The target was the NUDIX hydrolase from Staphylococcus pseudintermedius.

Target sequence: MTEILNIYFKNKQYKGTMNRADVHKYSEWHETFQCIFTTKEYILLQERSALLSDYPGLLDVTVGGHIQSDENISDGTREIKEEMGLNIDFNRLEFLCTIPESINDKFIDNEFINIYTLELEDTELNNIRFNDGEVTELYKIKKTDFFLFSTNSIDN

Starting minibinder: MKTLRERFEELLEKYAEETEDEAERRRFRTQFAGYIVVFGKEEAREFLREPFEKLGREELFDFFFQ

A model of the two together, with the target as the first chain:
């Protein structure tokens, strides 16, 4: 693997570059890109494969991947093209949040997960092609399903 | 039956404890991001503050909504 990643200090200051294998080996903080596709009425989520049997209905963001050293976060649209076959200008994406995740398993995986959303036009939705990637199926969830749930929560 | 907010609080707790269960981590990210997509960032900020405060993790809340 020749993928080179930008690495960061925990406070998100740039630290340098490192190949992906060493990033995981040395537990360096790095950036990942995730995007959730929406339409007017729906959120599109991928279903994890058979591993989802323990959590029926577990859904994940539509597209995701690592940000390479010669890319910035706006070039995360490369993942959209590679996985879904869509050519999307980065100004179509709306930033949602960055979630830092530190996972201590057999090694420490330290990720700043940058999550974007993209509202698709009907023609773009029809043009989705699942290219060589892990995503083979998308599920539609009505936005109003979340809305009804939230509005019954506690006051402010 | 648990509300979605109660489930979010459980997911947030596991996230803050750095659970090794990948499914739980993905549920947290998906639910948190979905909340923002559906209601918008400002409304989500208003509704989600309390769960972080209950957990004593306001610094995460500030980071997420920066």
């Amino acid at each position: 693997m020749t993928e080179i990643l930008n690495i960061y200090f925990k406070n998100k200051q740039y630290k340098g570059t490192m190949n992906r294998a060493d990033v995981h080996k040395y537990s360096e903080w790095h950036e990942t890109f995730q995007c959730i596709f929406t339409t007017k009425e729906y959120i599109l989520l991928q279903e994890r494969s058979a591993l989802l049997s323990d959590y029926p209905g577990l859904l994940d963001v539509t597209v995701g991947g690592h940000i390479q050293s010669d890319e910035n976060i706006s070039d995360g649209t490369r993942e959209i093209k590679e996985e879904m076959g869509l050519n999307i200008d980065f100004n179509r994406l709306e930033f949602l949040c960055t979630i830092p995740e530190s996972i201590n398993d057999k090694f420490i995986d330290n990720e700043f997960i940058n999550i974007y959303t993209l509202e698709l036009e009907d023609t773009e939705l029809n043009n989705i092609r699942f290219n060589d990637g892990e995503v083979t199926e998308l599920y539609k969830i009505k936005k109003t399903d979340f809305f009804l749930f939230s509005t019954n929560s506690i006051d402010n | 039956m648990k509300t979605l907010r109660e489930r979010f609080e459980e997911l947030l707790e596991k996230y803050a404890e750095e659970t090794e269960d990948e499914a739980e981590r993905r549920r947290f990210r998906t639910q948190f991001a979905g909340y923002i997509v559906v209601f918008g960032k400002e409304e989500a900020r208003e509704f989600l503050r309390e769960p972080f405060e209950k957990l004593g993790r306001e610094e995460l809340f500030d980071f997420f909504f920066q």

All structures and binding outcomes here came from computation, not experiment.

The first variant was E18D+F28L. The binder's Glu18 had no steady contact, while its Phe28 rested on target Ile99. Basically, the pair left predicted binding about where it was, and neither change was kept. Asp18 stayed uninvolved and Leu28 lost the contact, suggesting that the ring was dispensable while other binder residues covered Ile99.

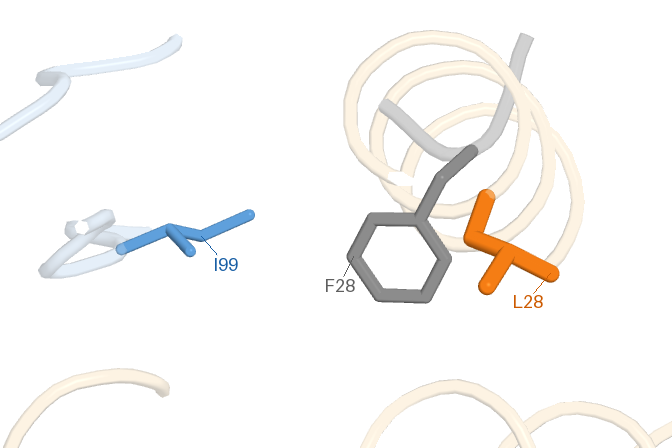
F28L beside target Ile99, with the old side chain gray, the new one orange and target residues blue. Throughout, dashed lines are the polar contacts of just the one model drawn; the text follows the consensus of the predictions, so the two can differ.

E24N changed a glutamate in the binder's second helix that had no stable partner on the target. As modelled, this variant may well bind less tightly than the starting design. Asn24 found no partner either, but neighbouring Arg25 lost its salt bridge to target Glu101, so the cost may have been indirect.

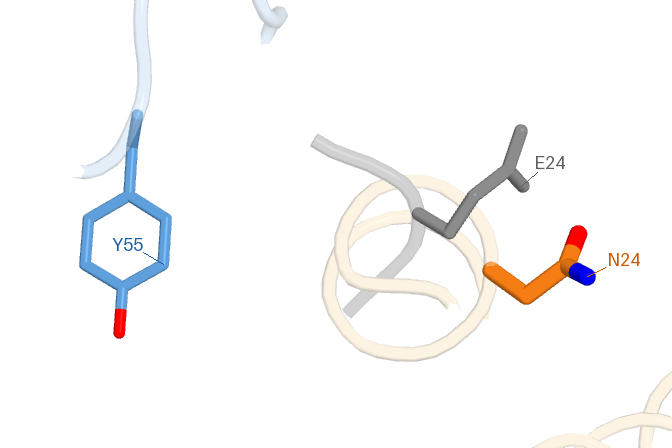
E24N with target Tyr55.

V37S replaced a binder valine that lay against target Ile43 and Leu96. Here, predicted binding got worse. Ser37 only grazed those residues, and a small polar side chain probably left this hydrophobic patch poorly covered.

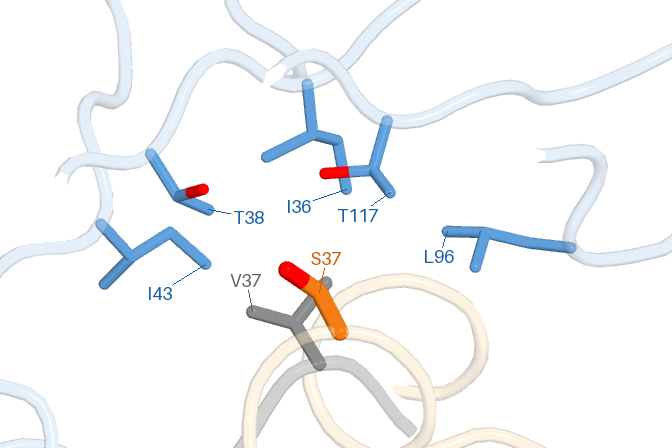
V37S among target Ile36, Thr38, Ile43, Leu96 and Thr117.

Y15K changed a first-helix tyrosine that covered target Ile99 and hydrogen-bonded to the backbone of target Pro100. Under this change, predicted affinity went down. Lys15 kept the hydrogen bond but not the packing, which suggested that the ring's nonpolar surface mattered.

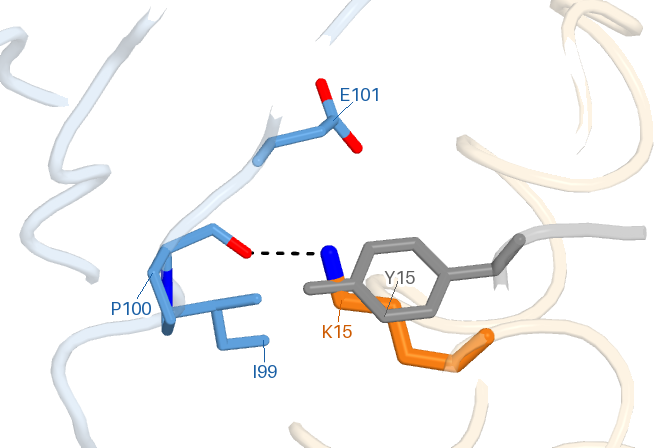
Y15K with target Ile99, Pro100 and Glu101.

T30I+Y35L altered two residues of the second helix: Thr30 touched target Leu45, and Tyr35 hydrogen-bonded to target Ser150. This variant was predicted to bind far more tightly and became the best design so far. Ile30 kept Leu45 and added target Asp60, while Leu35 traded the hydrogen bond for packing against target Phe146. Better hydrophobic coverage was the likely reason, though neither change was tried alone.

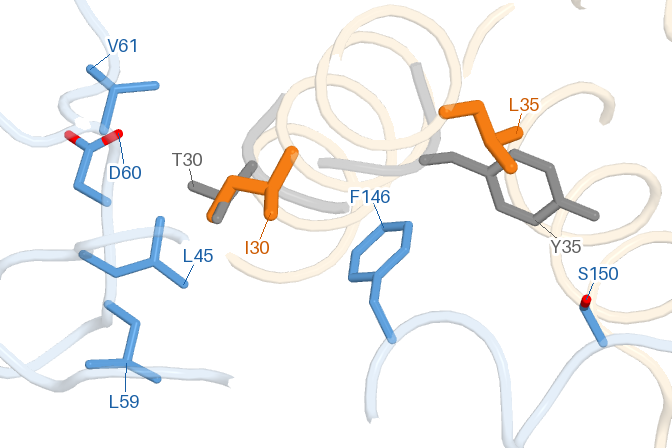
T30I+Y35L with target Leu45, Asp60, Phe146 and Ser150.

V38I enlarged a binder valine resting against target Lys143 and Phe147. With it, the modelled association seemed to hold, and the valine stayed. Ile38 also reached target Ile43 and Phe146, but the extra contact brought no evident benefit.

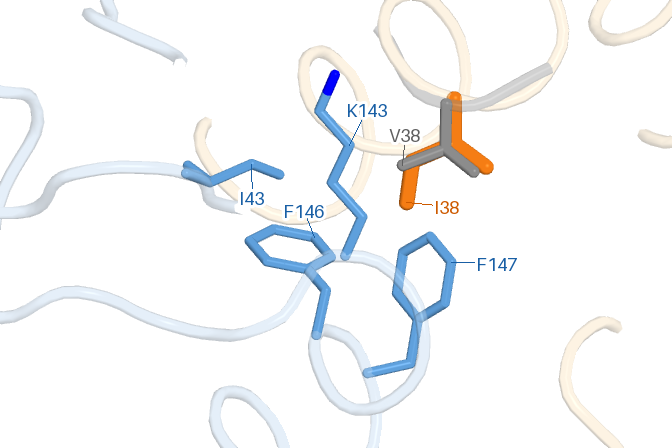
V38I with target Ile43, Lys143, Phe146 and Phe147.

T19E+V38I paired that change with one at Thr19, a binder loop residue without steady contacts. The combination pushed predicted binding downward. Ile38 packed as it had alone and Glu19 engaged nothing, while binder Phe32 and Phe39 lost target Ile99 and Phe147, respectively. Since V38I alone was neutral, T19E or the pairing was probably responsible.

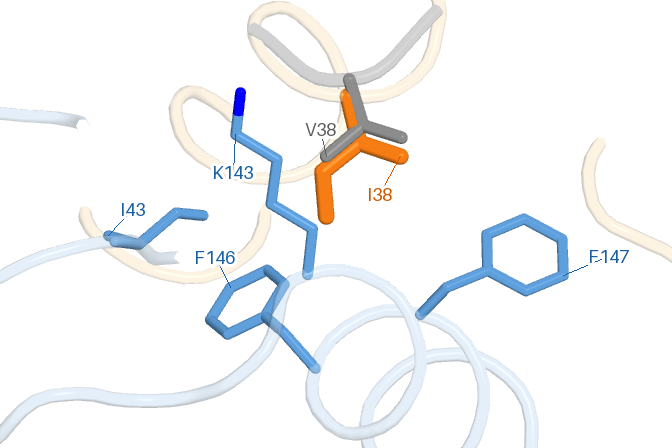
V38I with target Ile43, Lys143, Phe146 and Phe147.

R7E+V37I reversed the charge of binder Arg7, which had no lasting contact, and enlarged Val37, which sat on target Ile43 and Leu96. By prediction, this variant may well bind as tightly as the best design so far, and it was not adopted. Ile37 added target Ile36, Thr38 and Thr117, while Glu7 brushed target Phe149. One change may have masked the other.

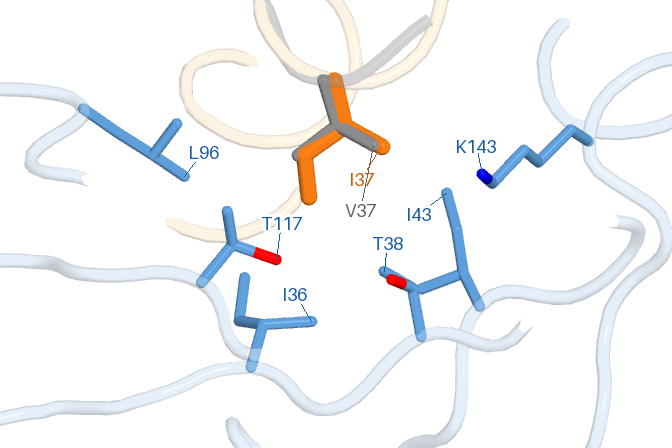
V37I with target Ile36, Thr38, Ile43, Leu96 and Thr117.

E22D shortened a binder glutamate that had no steady contact in the best design so far. In this case, predicted binding got worse. Asp22 made no contact either, so the interface offered little explanation, although aspartate generally suits helices less well.

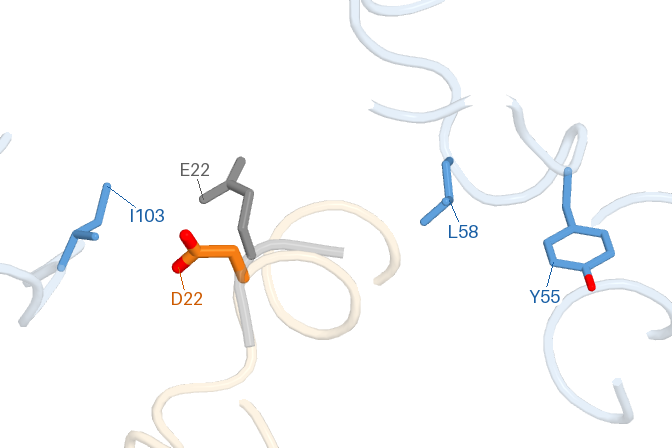
E22D with target Tyr55, Leu58 and Ile103.

R26Y+L35Y restored the original tyrosine in place of Leu35, which touched target Phe146, and replaced binder Arg26. That arginine formed a salt bridge with target Asp60 and a hydrogen bond to the target's Leu58 backbone, though it lay near the like-charged target Arg48. Under these changes, computed affinity went down. Tyr26 leaned on Arg48 and Asp60 without either polar bond, and Tyr35 met target Phe147 instead of Phe146. Either loss could have mattered.

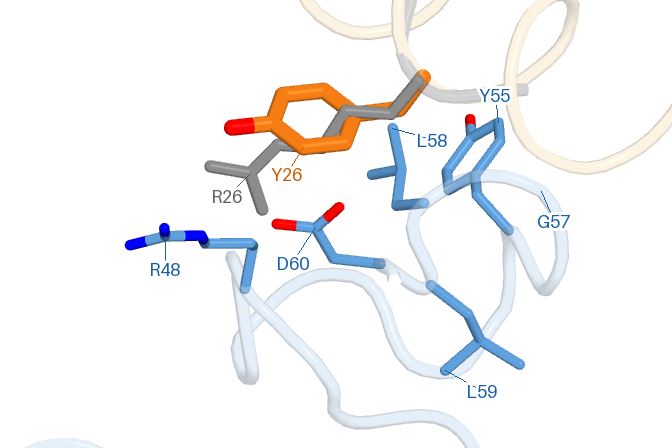
R26Y with target Arg48, Leu58, Leu59 and Asp60.

V37I was then tried alone, again replacing the binder valine on target Ile43 and Leu96. This variant was predicted to bind more tightly and became the best design so far, carrying Ile30 and Leu35 with it. Ile37 again extended to target Ile36, Thr38 and Thr117, probably filling the patch that serine had left underpacked. In hindsight, R7E had apparently cancelled this benefit.

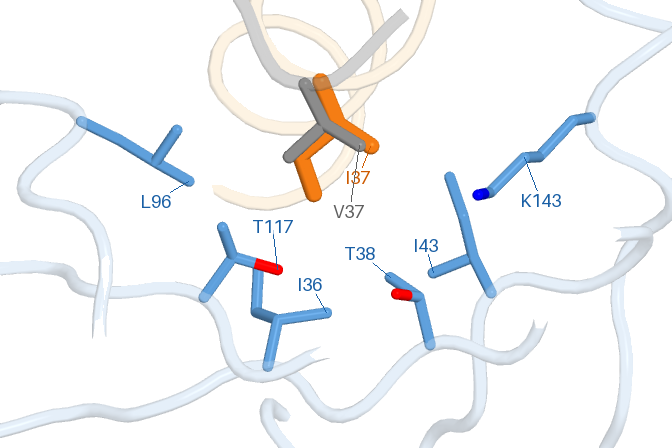
V37I with target Ile36, Thr38, Ile43, Leu96 and Thr117.

I36L changed the binder isoleucine lying on target Leu96 and Cys97. With it, the modelled association seemed to deteriorate. Leu36 had the same partners, so the contacts did not explain the drop; isoleucine's branching near the backbone may simply have fitted better.

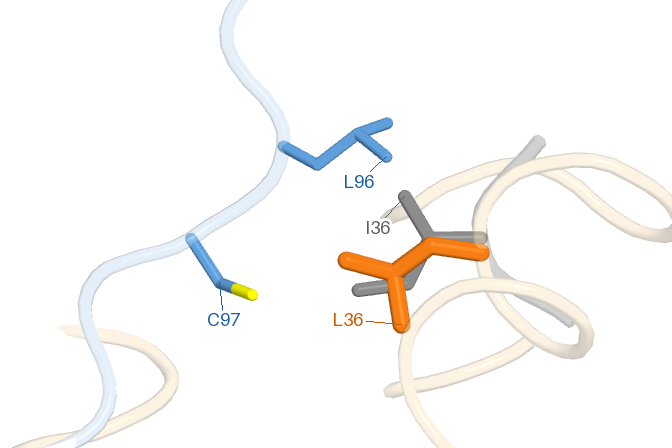
I36L with target Leu96 and Cys97.

V38I+Q66N changed binder Val38, now against target Lys143, Phe146 and Phe147, and the terminal Gln66, which had no steady partner. Together they pushed predicted binding far downward. Ile38 added target Ile43, and Asn66 skimmed target Phe95. V38I had been neutral beside Val37, so it may have crowded the larger Ile37, but an effect of Q66N could not be excluded.

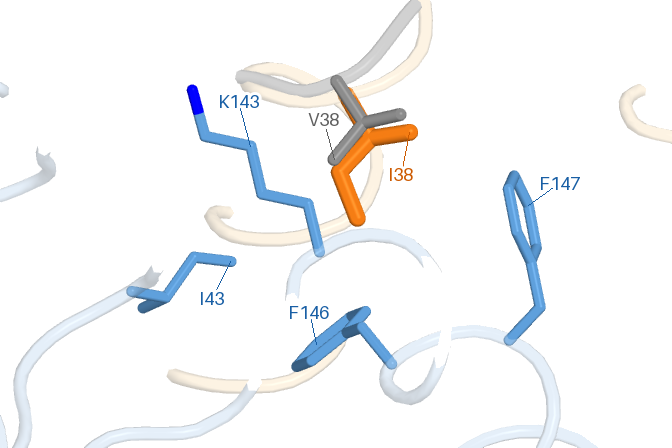
V38I with target Ile43, Lys143, Phe146 and Phe147.

A33G removed a binder methyl group that lightly touched target Ile36, Leu96 and Ile115. The models suggested that this variant may well bind less tightly than the best design so far. Gly33 lost Ile115, the binder shifted, and its Ile37 left target Ile43. Glycine may have both opened a gap and loosened the helix.

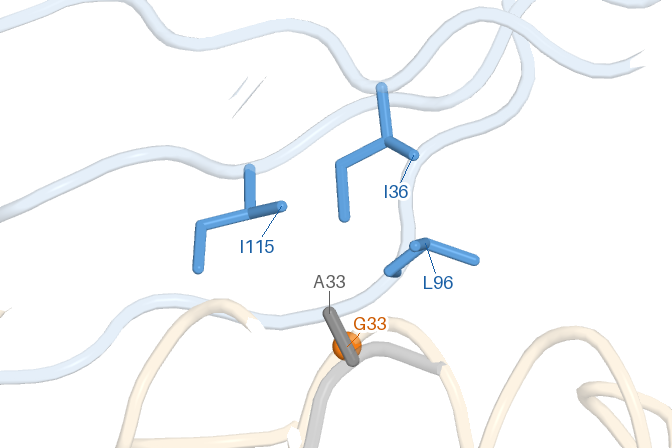
A33G with target Ile36, Leu96 and Ile115.

V38L returned to the binder valine against target Lys143, Phe146 and Phe147. With leucine there, predicted binding got worse. Leu38 kept those partners, but the binder moved, its Arg29 losing target Ile99 and its Ile37 losing target Ile43. The longer side chain probably fitted only by displacing the helix.

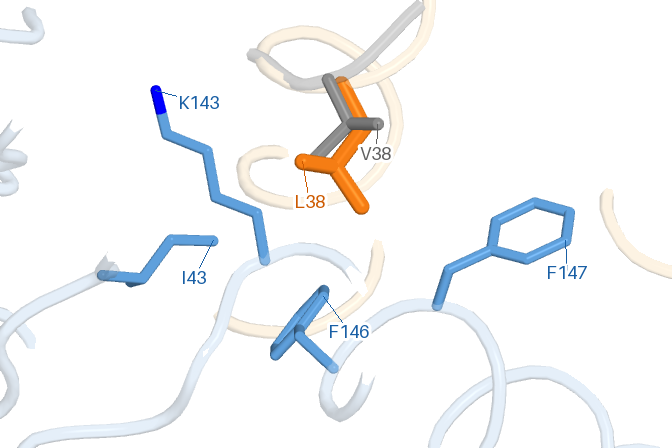
V38L with target Ile43, Lys143, Phe146 and Phe147.

D21S replaced a binder loop aspartate that by then had no steady target contact. Under this change, predicted affinity went down. Ser21 made no contact either, yet the binder sat differently. Aspartate may have stabilized the start of the second helix, but the contacts gave no clear cause.

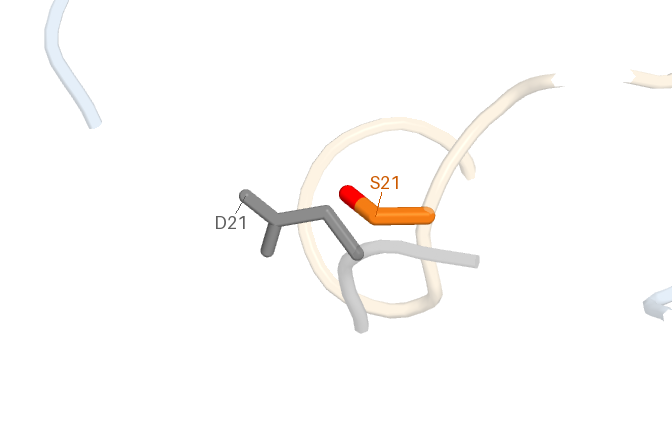
D21S, with no target residue close enough to be drawn.

I36L+E43A changed binder Ile36, on target Leu96 and Cys97, and Glu43, a third-helix residue without stable contacts. This variant was expected to bind less tightly than the best design so far. Leu36 kept its partners and Ala43 had none, while the binder shifted and lost the salt bridge from its Arg25 to target Glu101. I36L had already fared worse alone, so the role of E43A remained unclear.

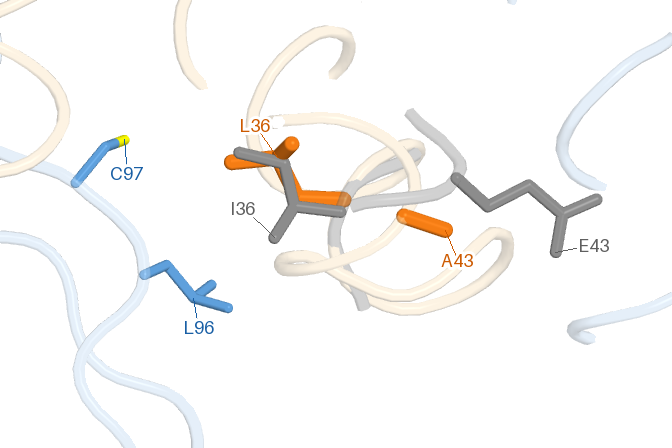
I36L with target Leu96 and Cys97.

T19E+I36L combined the change at binder Thr19, still without a partner, with that at binder Ile36, on target Leu96 and Cys97. With both, the modelled association seemed to weaken. Glu19 engaged nothing and Leu36 retained its neighbours, but the binder moved, again breaking the salt bridge from its Arg25. Both changes had appeared in weaker variants, so neither could be singled out.

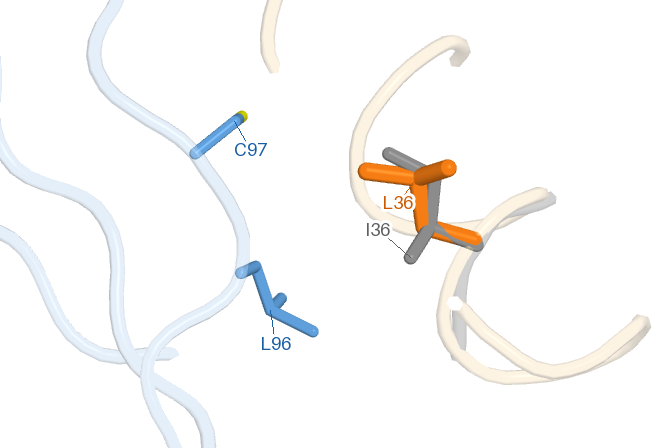
I36L with target Leu96 and Cys97.

The best design overall carried T30I+Y35L+V37I. It was predicted to bind far more tightly than the starting design, with a confidently modelled interface.

Final sequence: MKTLRERFEELLEKYAEETEDEAERRRFRIQFAGLIIVFGKEEAREFLREPFEKLGREELFDFFFQ

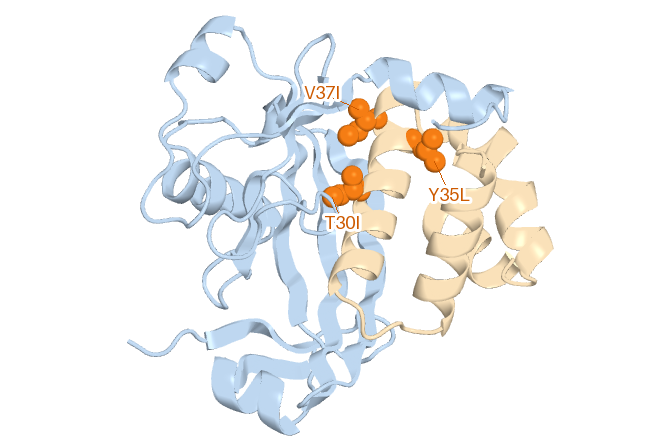
The final complex, with the target pale blue, the binder pale orange and the changed side chains as orange spheres.

The predictions favored closely fitted aliphatic side chains along the binder's second helix: Ile30 on target Leu45 together with Leu35 on target Phe146, Ile36 on target Leu96 and Cys97, and Ile37 across target Ile36, Thr38, Ile43, Leu96 and Thr117. Binder positions 33 and 38 did best staying small, as alanine and valine.

They also favored the binder's aromatic Tyr15 at target Ile99 and Pro100, whereas its Phe28 appeared replaceable. Binder Phe32, Phe39, Phe63 and Phe64 supplied further packing, and Arg25, Arg26 and Arg29 supplied positive charge for target Asp60 and Glu101, though none of these was changed alone.

The predictions disfavored serine at binder position 37, glycine at 33, and leucine at 36 or 38. They also argued for caution with binder Asp21, Glu22 and Glu24, where changes lowered predicted binding even without steady target contacts.